Substitutions in an antibody Fv against ribonuclease HII

The starting design is an antibody Fv that sits, mainly through its heavy-chain loops, against helices, a strand and a loop of ribonuclease HII from Bacillota. Every structure here is a computed model, and every binding outcome is predicted from such models rather than measured.

Target sequence: MTFTAYEKDYRKKGSKLIAGIDEVGRGSLFGDVLSCAIIMKEDSNIEGVNDSKKLTAKKRKELYNKILEDSIAVGIGRADAKTIDKLNIKMATHLSMVRAIENLRDSQGNLVVPDLVLIDAENIETTIFQHSIIKGDENCYSIACASIIAKVYRDSLCDKWATIYPGYGIEKHKGYGTKFHREALKAYGPSPMHRKSFMNNLKKW

Starting design: VH: QITLKESGPTLVKPTQTLTLTCTVSGFSLTRRTVNWIRQPPGKALEWLGVIDPFGLTFYNAAFMSRLTITKDNSKNQVVLTMNNMDPVDTATYYCARDLGYVPGSPFEYWGQGTLVTVSS VL: DIQMTQSPSSLSASVGDRVTITCKASQDIDDDLAWYQQKPGKAPKLLIYDAKNRATGVPDRFSGSGYGTDFTFTISSLQPEDIATYFCQQYDTVESTFGQGTKLEIK

Predicted structure:
Amino acid sequence: MTFTAYEKDYRKKGSKLIAGIDEVGRGSLFGDVLSCAIIMKEDSNIEGVNDSKKLTAKKRKELYNKILEDSIAVGIGRADAKTIDKLNIKMATHLSMVRAIENLRDSQGNLVVPDLVLIDAENIETTIFQHSIIKGDENCYSIACASIIAKVYRDSLCDKWATIYPGYGIEKHKGYGTKFHREALKAYGPSPMHRKSFMNNLKKW
Amino acid sequence: QITLKESGPTLVKPTQTLTLTCTVSGFSLTRRTVNWIRQPPGKALEWLGVIDPFGLTFYNAAFMSRLTITKDNSKNQVVLTMNNMDPVDTATYYCARDLGYVPGSPFEYWGQGTLVTVSS
Amino acid sequence: DIQMTQSPSSLSASVGDRVTITCKASQDIDDDLAWYQQKPGKAPKLLIYDAKNRATGVPDRFSGSGYGTDFTFTISSLQPEDIATYFCQQYDTVESTFGQGTKLEIK
Repeated sequence: MTFTAYEKDYRKKGSKLIAGIDEVGRGSLFGDVLSCAIIMKEDSNIEGVNDSKKLTAKKRKELYNKILEDSIAVGIGRADAKTIDKLNIKMATHLSMVRAIENLRDSQGNLVVPDLVLIDAENIETTIFQHSIIKGDENCYSIACASIIAKVYRDSLCDKWATIYPGYGIEKHKGYGTKFHREALKAYGPSPMHRKSFMNNLKKW
Repeated sequence: QITLKESGPTLVKPTQTLTLTCTVSGFSLTRRTVNWIRQPPGKALEWLGVIDPFGLTFYNAAFMSRLTITKDNSKNQVVLTMNNMDPVDTATYYCARDLGYVPGSPFEYWGQGTLVTVSS
Repeated sequence: DIQMTQSPSSLSASVGDRVTITCKASQDIDDDLAWYQQKPGKAPKLLIYDAKNRATGVPDRFSGSGYGTDFTFTISSLQPEDIATYFCQQYDTVESTFGQGTKLEIK
């Protein structure tokens, strides 16, 4: 089985604009959940994309550049901590995916509407045909590409957020609940960008 | 052909706000990252800030309170706004496109630059 | 912030000479260092990135080396058109910083 089998099979069935979608930051205590939607060129097959979890930050940035260069369209969708608290993390994640699809633009800045979306383990509210793929970042090339874009972009956001809210270690742990992050929360309390709905679980720890 | 061109006033009075526009051609602002850099006469280059394809901005900490970088993708324009200008802000202002796609890379293409003089 | 200390501040050399310029970073920046050429009245031109890689269209006489804090830029055989100011840039952080420059003149 090739890593591009889903895309190839759907192209044989007549799909032309196939977007892969994945999210990052769902488990973070801090900041946005973020999704990427991406449409790769038909002949795209960038080496090393399928090992995204084992990549160094430098290698991930190299792949990020190659993926964008080899893409037809890319879109980012975000849902902030306030939205996560109002909806819940599952619905906020779905909203970020819908926003990523709505924001798909080609290299000229023109809006691109996919005719099919391949999504990592979620079903979202959309009129576009969708296929949910279990472990999509491991089994689907377009989803793996989206995963890398989302990860690198959210890490850049964390670097910016760390300058606005210093002292929590956001630049290192990306908002996840490490020992350092929990100790900073005890010392300083939550910032405006902390997900207050997640804080109830911290009281039990 | 990739080009960047800075435009705006060449003379600004102290305390006024500077607005410079970088007009780009040969690439899309939805795909590439653009920086603002300045060079005071006879001095080193100073990086001011960056805007990425998705509108994420970073600013030099020394100027952060006075800087805003925005863009209009459809007009191929990146705009620098710098408040409360002072004679020490006299410099040639450049816009430049990153070699890479993520902020924090060297600058491959530069505009010609525009000299901005701040004086009474 | 990361300070870049460049030496020498000025240099005179003859056509055909080997020219060496150095940059020292105040902290480890891996290989996240670029070298630029700037001629009077002109915008900078990228010559070297990631310490050792020549940018597109840059002649072979220009080279760079280094890792960590100590970096070297070399012109193997100086040409008349190489009269310029040369400077380094670190980009290990998004807040980039530049060396003060080395003014290169022909004897």

HC and LC mark the binder's heavy and light chains, and numbering is sequential along each chain. In CDR-H1, HC Ser28, Thr30 and Arg31 hydrogen-bond to the target's backbone. In CDR-H2, HC Phe54, Leu56 and Phe58 lie along the target helix bearing Tyr153 and Lys160. CDR-H3 sets HC Tyr101 and Val102 against target Tyr64, while LC Asp31 forms a salt bridge with target Lys58. Each step alters the current lead, meaning the best design so far, and is compared with it.

1. What happens with HC Arg31Lys? The arginine hydrogen-bonds to the backbone of target Leu68 and Ile72 and rests against Ser107. Prediction: The variant is less likely to bind, by the model, and is dropped. It cannot be placed reliably, so its contacts are unknown. Lysine keeps the charge, which suggests that arginine's reach and branched array of hydrogen-bond donors matter here.

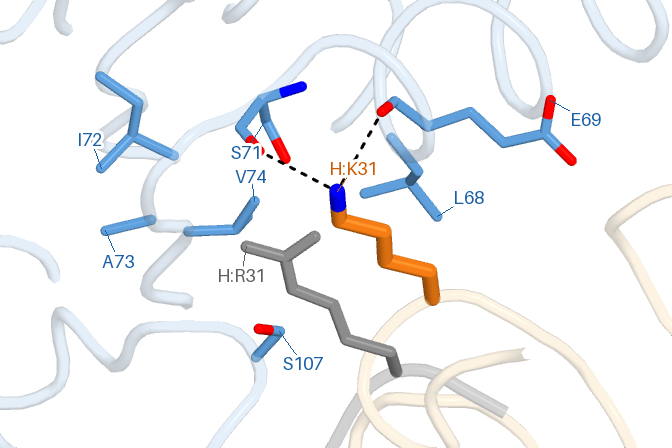
HC Arg31Lys, with the old side chain in gray, the new one in orange, and target residues including Leu68, Ile72 and Ser107 in blue. In every panel, a dashed line is a polar contact in that particular model; a bond that most other predictions lack is treated as absent in the text.

2. How does HC Leu56Lys fare, given that the leucine lies against target Tyr153, Ser156, Leu157 and Lys160? Prediction: By the model, binding becomes far less likely, and the starting design stays. No dependable pose emerges. A positive charge probably suits neither this partly nonpolar surface nor the neighboring target Lys160.

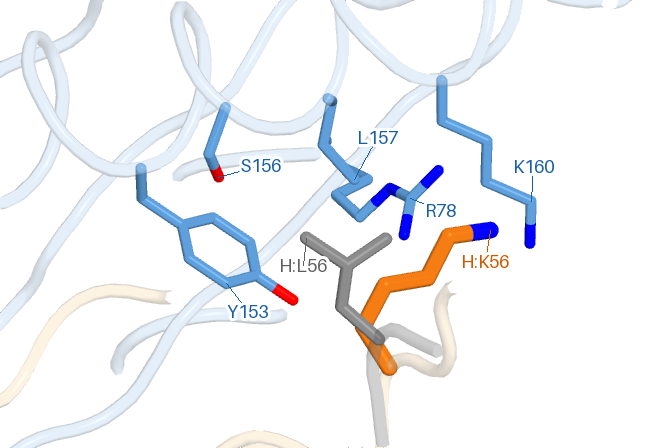
HC Leu56Lys beside target Arg78, Tyr153, Ser156, Leu157 and Lys160.

3. What follows from HC Phe58Lys, which replaces a ring resting on target Ser156, Asp159 and Lys160? Prediction: This design is far less likely to bind, according to the model, and is set aside. Its placement is uncertain. Although lysine could in principle pair with target Asp159, a flexible charged chain seems a poor replacement for a broad packing surface.

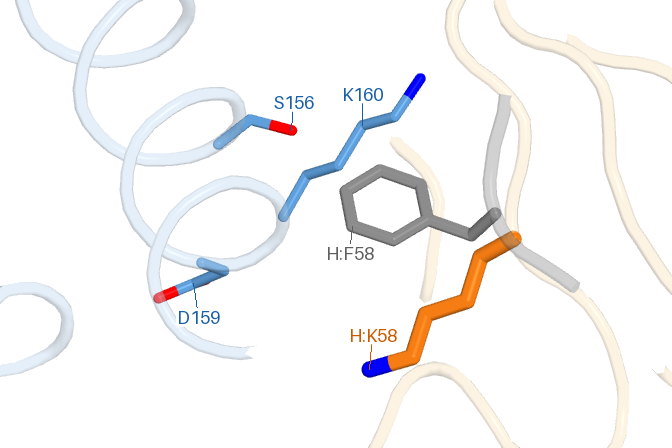
HC Phe58Lys with target Ser156, Asp159 and Lys160.

4. What does HC Gly104Pro do in CDR-H3, where the glycine has no consistent contact with the target? Prediction: The model finds it far more likely to bind, and it becomes the current lead. The backbone at HC Pro104 hydrogen-bonds to target Lys61, which HC Val102 now touches too. HC Thr30 loses its bond to the target Asp106 backbone, and HC Phe54 leaves target Val74. Proline restricts a backbone that glycine leaves flexible, so it may hold the loop in a shape that suits the target.

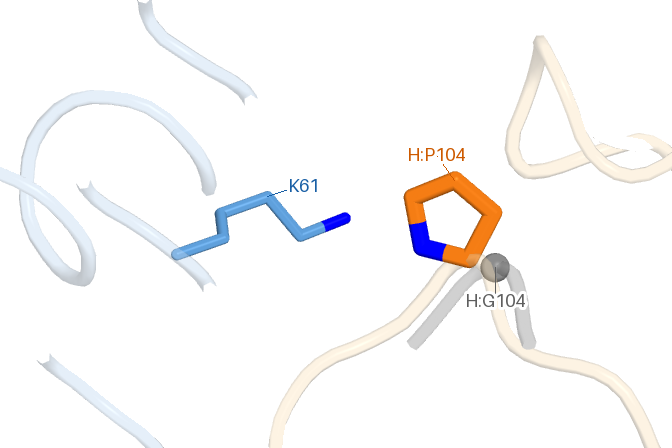
HC Gly104Pro near target Lys61.

5. What is the effect of HC Thr33Ile, at a CDR-H1 threonine that does not regularly touch the target? Prediction: Binding is more likely, by the model, and the substitution joins the current lead. Isoleucine makes no lasting target contact either, so the contacts do not explain the result. Better packing within the antibody is one possibility.

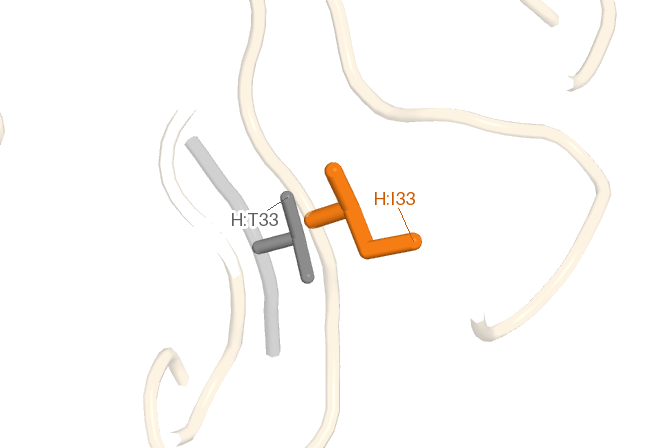
HC Thr33Ile, with no target residue close enough to be drawn.

6. How does the isomer swap HC Leu56Ile turn out? In the current lead, the leucine meets target Ser156, Leu157 and Lys160. Prediction: The model makes this variant less likely to bind, so leucine stays. Isoleucine keeps target Leu157 and Lys160 but misses Ser156. HC Phe58 also loses target Asp159, though HC Thr57 gains a hydrogen bond to target Lys160. Branching nearer the backbone probably fits this helix less well.

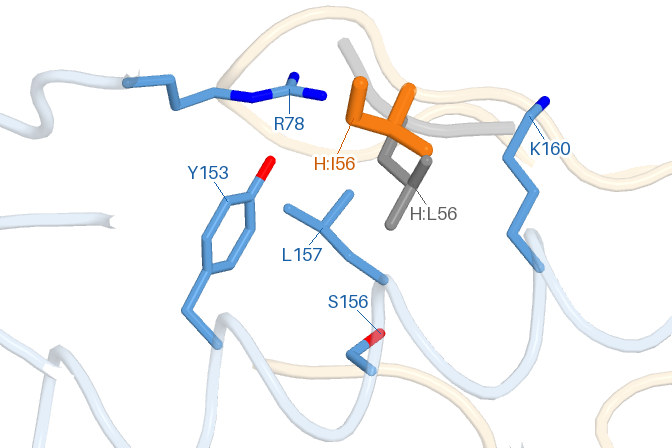
HC Leu56Ile among target Arg78, Tyr153, Ser156, Leu157 and Lys160.

7. What comes of HC Pro103Leu, where the proline only grazes target Lys61 and Ser156? Prediction: The new design is more likely to bind, by the model, and takes over as the current lead. The backbone of HC Leu103 hydrogen-bonds to target Lys61. No new side-chain packing appears, so the benefit may come from letting the backbone settle differently beside HC Pro104.

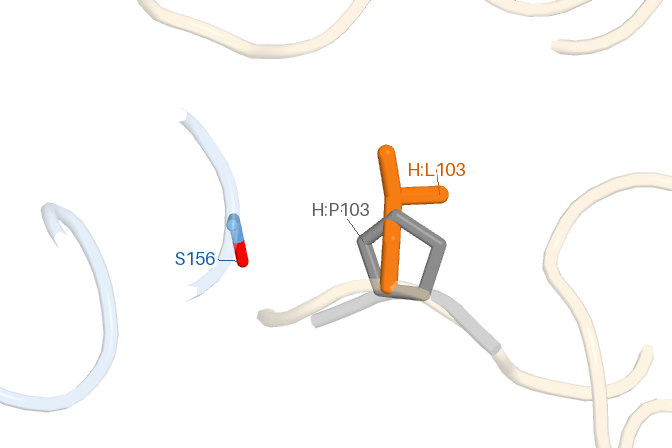
HC Pro103Leu near target Ser156.

8. What if HC Leu56His puts a polar ring where leucine contacts target Ser156, Leu157 and Lys160? Prediction: Binding is far less likely in the model, and the current lead stands. Histidine touches only target Leu157 and Lys160. HC Arg31 loses its bonds to target Ser71 and the Leu68 backbone, and HC Phe58 leaves target Asp159. HC Ser28 and Thr30 gain bonds to the target's backbone and HC Phe54 regains target Val74, apparently without compensating. The ring's shape and polarity may shift the wider interface.

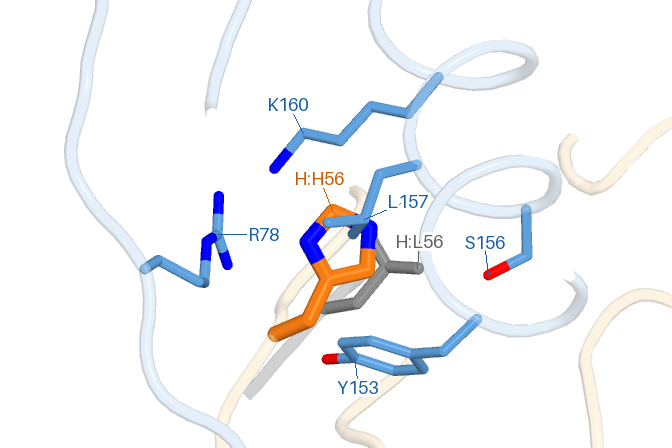
HC Leu56His alongside target Arg78, Tyr153, Ser156, Leu157 and Lys160.

9. How does the design respond to HC Pro53Leu, at a CDR-H2 proline with no persistent target contact? Prediction: It is far less likely to bind, the model indicates, so proline is retained. Leucine just brushes target Leu68. HC Ser28 and Thr30 trade their packing on target Gln108 and Gly109 for bonds to the Ser107 backbone, and HC Leu56 loses target Ser156. The proline plausibly shapes the loop that presents HC Phe54 and Leu56.

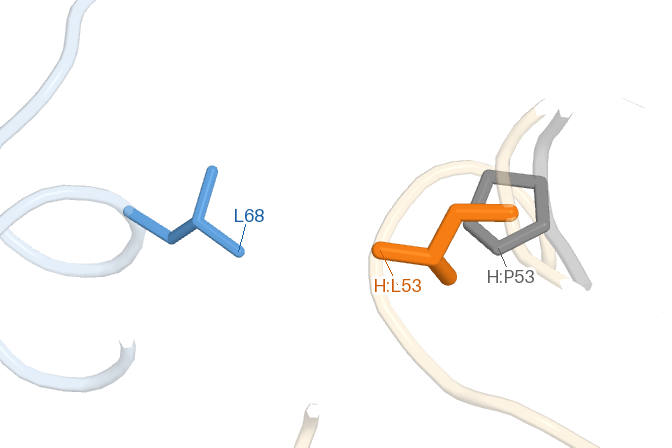
HC Pro53Leu near target Leu68.

10. Where does HC Tyr101Gln take the design? The tyrosine lies across target Tyr64, Asn65, Leu68 and Glu69, hydrogen-bonding to Glu69 and, through its own backbone, to Asn65. Prediction: By the model, the variant is far less likely to bind, and it is discarded. Glutamine keeps the backbone bond and the target Leu68 contact and adds a bond to the Asn65 backbone, but the remaining packing and the Glu69 bond disappear. A small amide apparently cannot replace a ring that both covers the helix and delivers a hydroxyl.

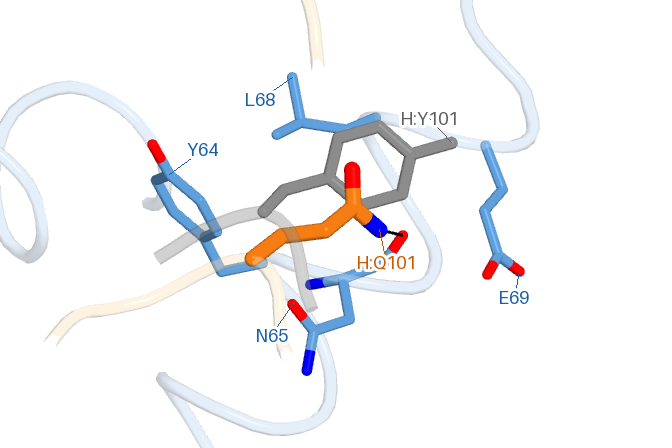
HC Tyr101Gln with target Tyr64, Asn65, Leu68 and Glu69.

11. What results from HC Phe58Arg, with the phenylalanine now resting on target Asp159 and Lys160? Prediction: The model rates binding far less likely, and phenylalanine stays. Arginine finds no stable partner, even in target Asp159. HC Phe54 picks up target Ser156, Leu157 and Lys160, while CDR-H1 loses contacts with target Ile72, Gln108 and Gly109. This suggests that the antibody slips into a different position.

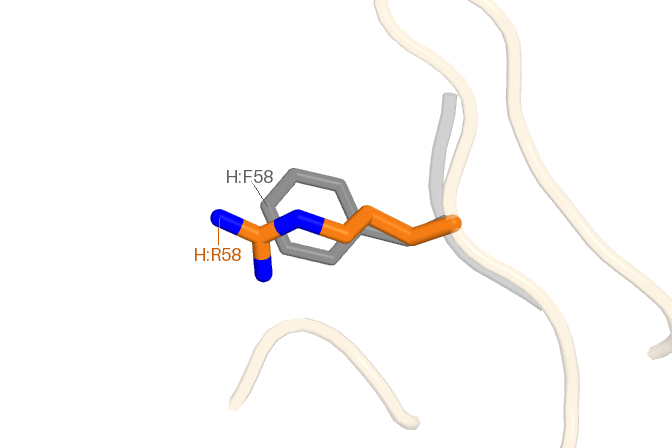
HC Phe58Arg, with the old binder laid onto the new pose and no target residue close enough to be drawn.

12. What about HC Thr57Glu, at a threonine whose backbone hydrogen-bonds to target Lys160? Prediction: The glutamate design is far less likely to bind, by the model, and is not kept. The backbone bond vanishes, and glutamate holds no target contact. HC Arg32 gains a salt bridge to target Glu69, while HC Arg31 exchanges its bond to the target Leu68 backbone for one to that of Arg105. The longer, charged side chain may unsettle CDR-H2 and reseat the antibody.

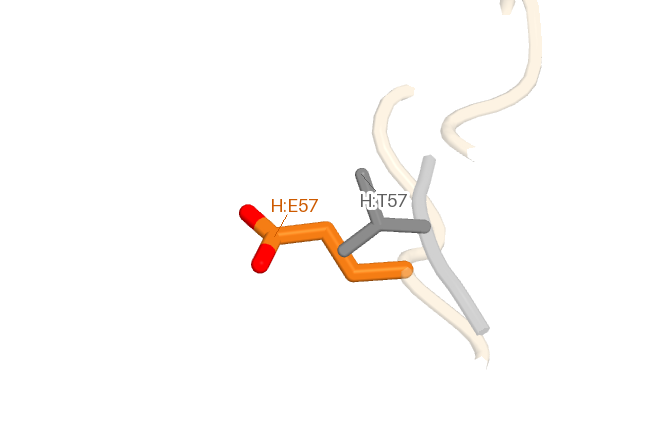
HC Thr57Glu, with the old binder overlaid on the new pose and no target residue within drawing distance.

13. How does HC Phe54Ile play out, where the ring nestles against target Ile76 and Tyr153? Prediction: In the model's estimate it is far less likely to bind, leaving the current lead unchanged. There is no trustworthy pose to inspect. Isoleucine is also hydrophobic, so the site probably needs the ring's reach or flat face.

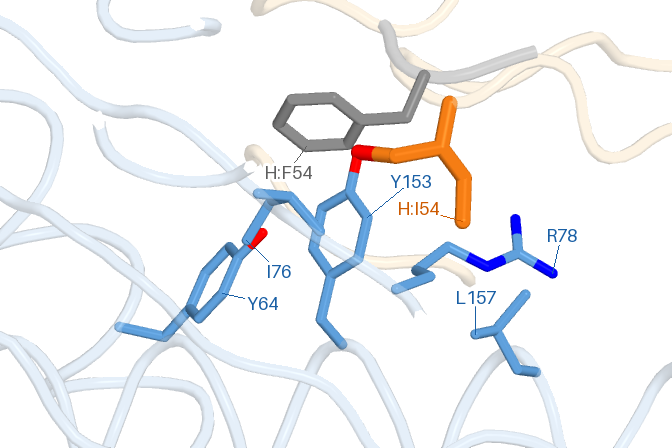
HC Phe54Ile amid target Tyr64, Ile76, Arg78, Tyr153 and Leu157.

14. What does HC Phe54Arg bring to the same contact with target Ile76 and Tyr153? Prediction: Binding is again far less likely, by the model, and the substitution is dropped. The complex is too uncertain to assign contacts. Arginine offers length and a flat tip, but burying its charge in this largely nonpolar patch is probably costly.

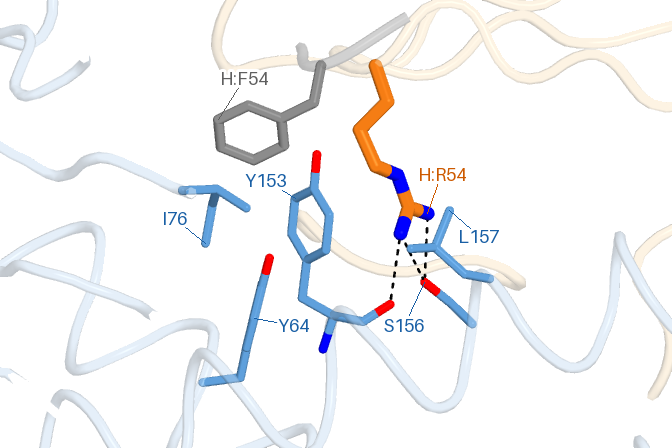
HC Phe54Arg amid target Tyr64, Ile76, Tyr153, Ser156 and Leu157.

15. What happens when HC Phe58Ile exchanges the ring on target Asp159 and Lys160 for a smaller nonpolar group? Prediction: The model judges the variant far less likely to bind, so the current lead holds. Isoleucine reaches only target Lys160. HC Arg31 loses its bond to target Ser71, while HC Phe54 gains target Val74. Hydrophobicity alone seems insufficient without the breadth of the ring.

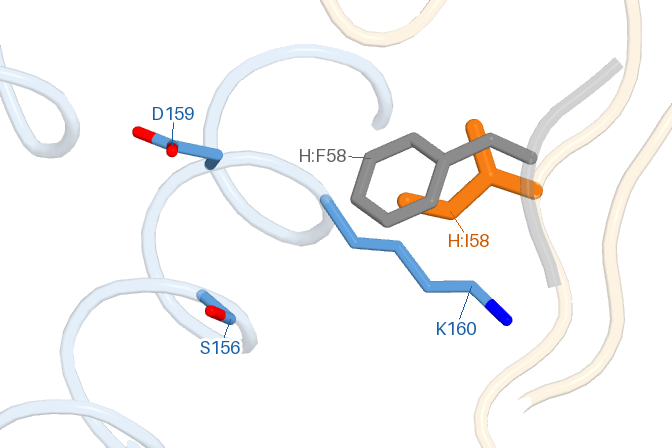
HC Phe58Ile beside target Ser156, Asp159 and Lys160.

The best design overall carries HC Thr33Ile/Pro103Leu/Gly104Pro. By the model, it is far more likely to bind than the starting design, and its interface is predicted with confidence.

Final design: VH: QITLKESGPTLVKPTQTLTLTCTVSGFSLTRRIVNWIRQPPGKALEWLGVIDPFGLTFYNAAFMSRLTITKDNSKNQVVLTMNNMDPVDTATYYCARDLGYVLPSPFEYWGQGTLVTVSS VL: DIQMTQSPSSLSASVGDRVTITCKASQDIDDDLAWYQQKPGKAPKLLIYDAKNRATGVPDRFSGSGYGTDFTFTISSLQPEDIATYFCQQYDTVESTFGQGTKLEIK

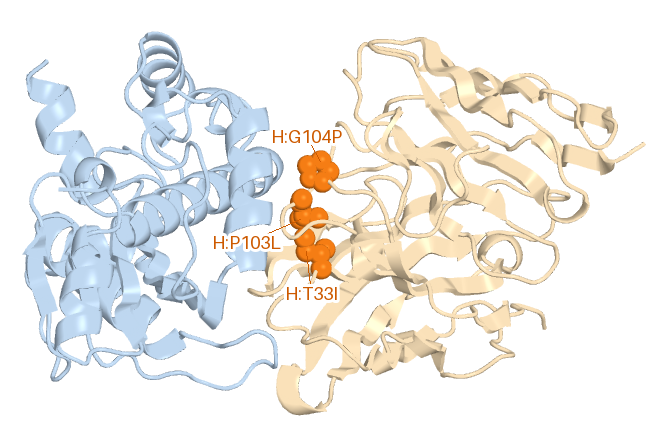
The whole final complex, with the target in pale blue, the binder in pale orange and the side chains of HC Thr33Ile/Pro103Leu/Gly104Pro as orange spheres.

For this target, the predictions favor well-fitted nonpolar side chains in CDR-H2: an aromatic ring at HC 54 against target Ile76 and Tyr153, leucine at HC 56 against target Ser156, Leu157 and Lys160, and another ring at HC 58 over target Asp159 and Lys160. They also favor HC Arg31 for bonding to the target's backbone and HC Tyr101 for covering the target helix from Tyr64 to Glu69. In the final model, HC Asp52 hydrogen-bonds to target Tyr153, and LC Asp31 and Asp32 pair with target Lys58, though no step tests these positions.

The predicted gains come from positions that had little or no target contact. HC Leu103 and Pro104 probably shape CDR-H3 to meet target Lys61, and HC Ile33 seems to help indirectly. The predictions argue against positive charge or isoleucine at HC 54, 56 and 58, histidine at HC 56, lysine at HC 31 and glutamine at HC 101. They likewise favor keeping HC Pro53 over leucine and HC Thr57 over glutamate, probably because both help hold CDR-H2 against its helix.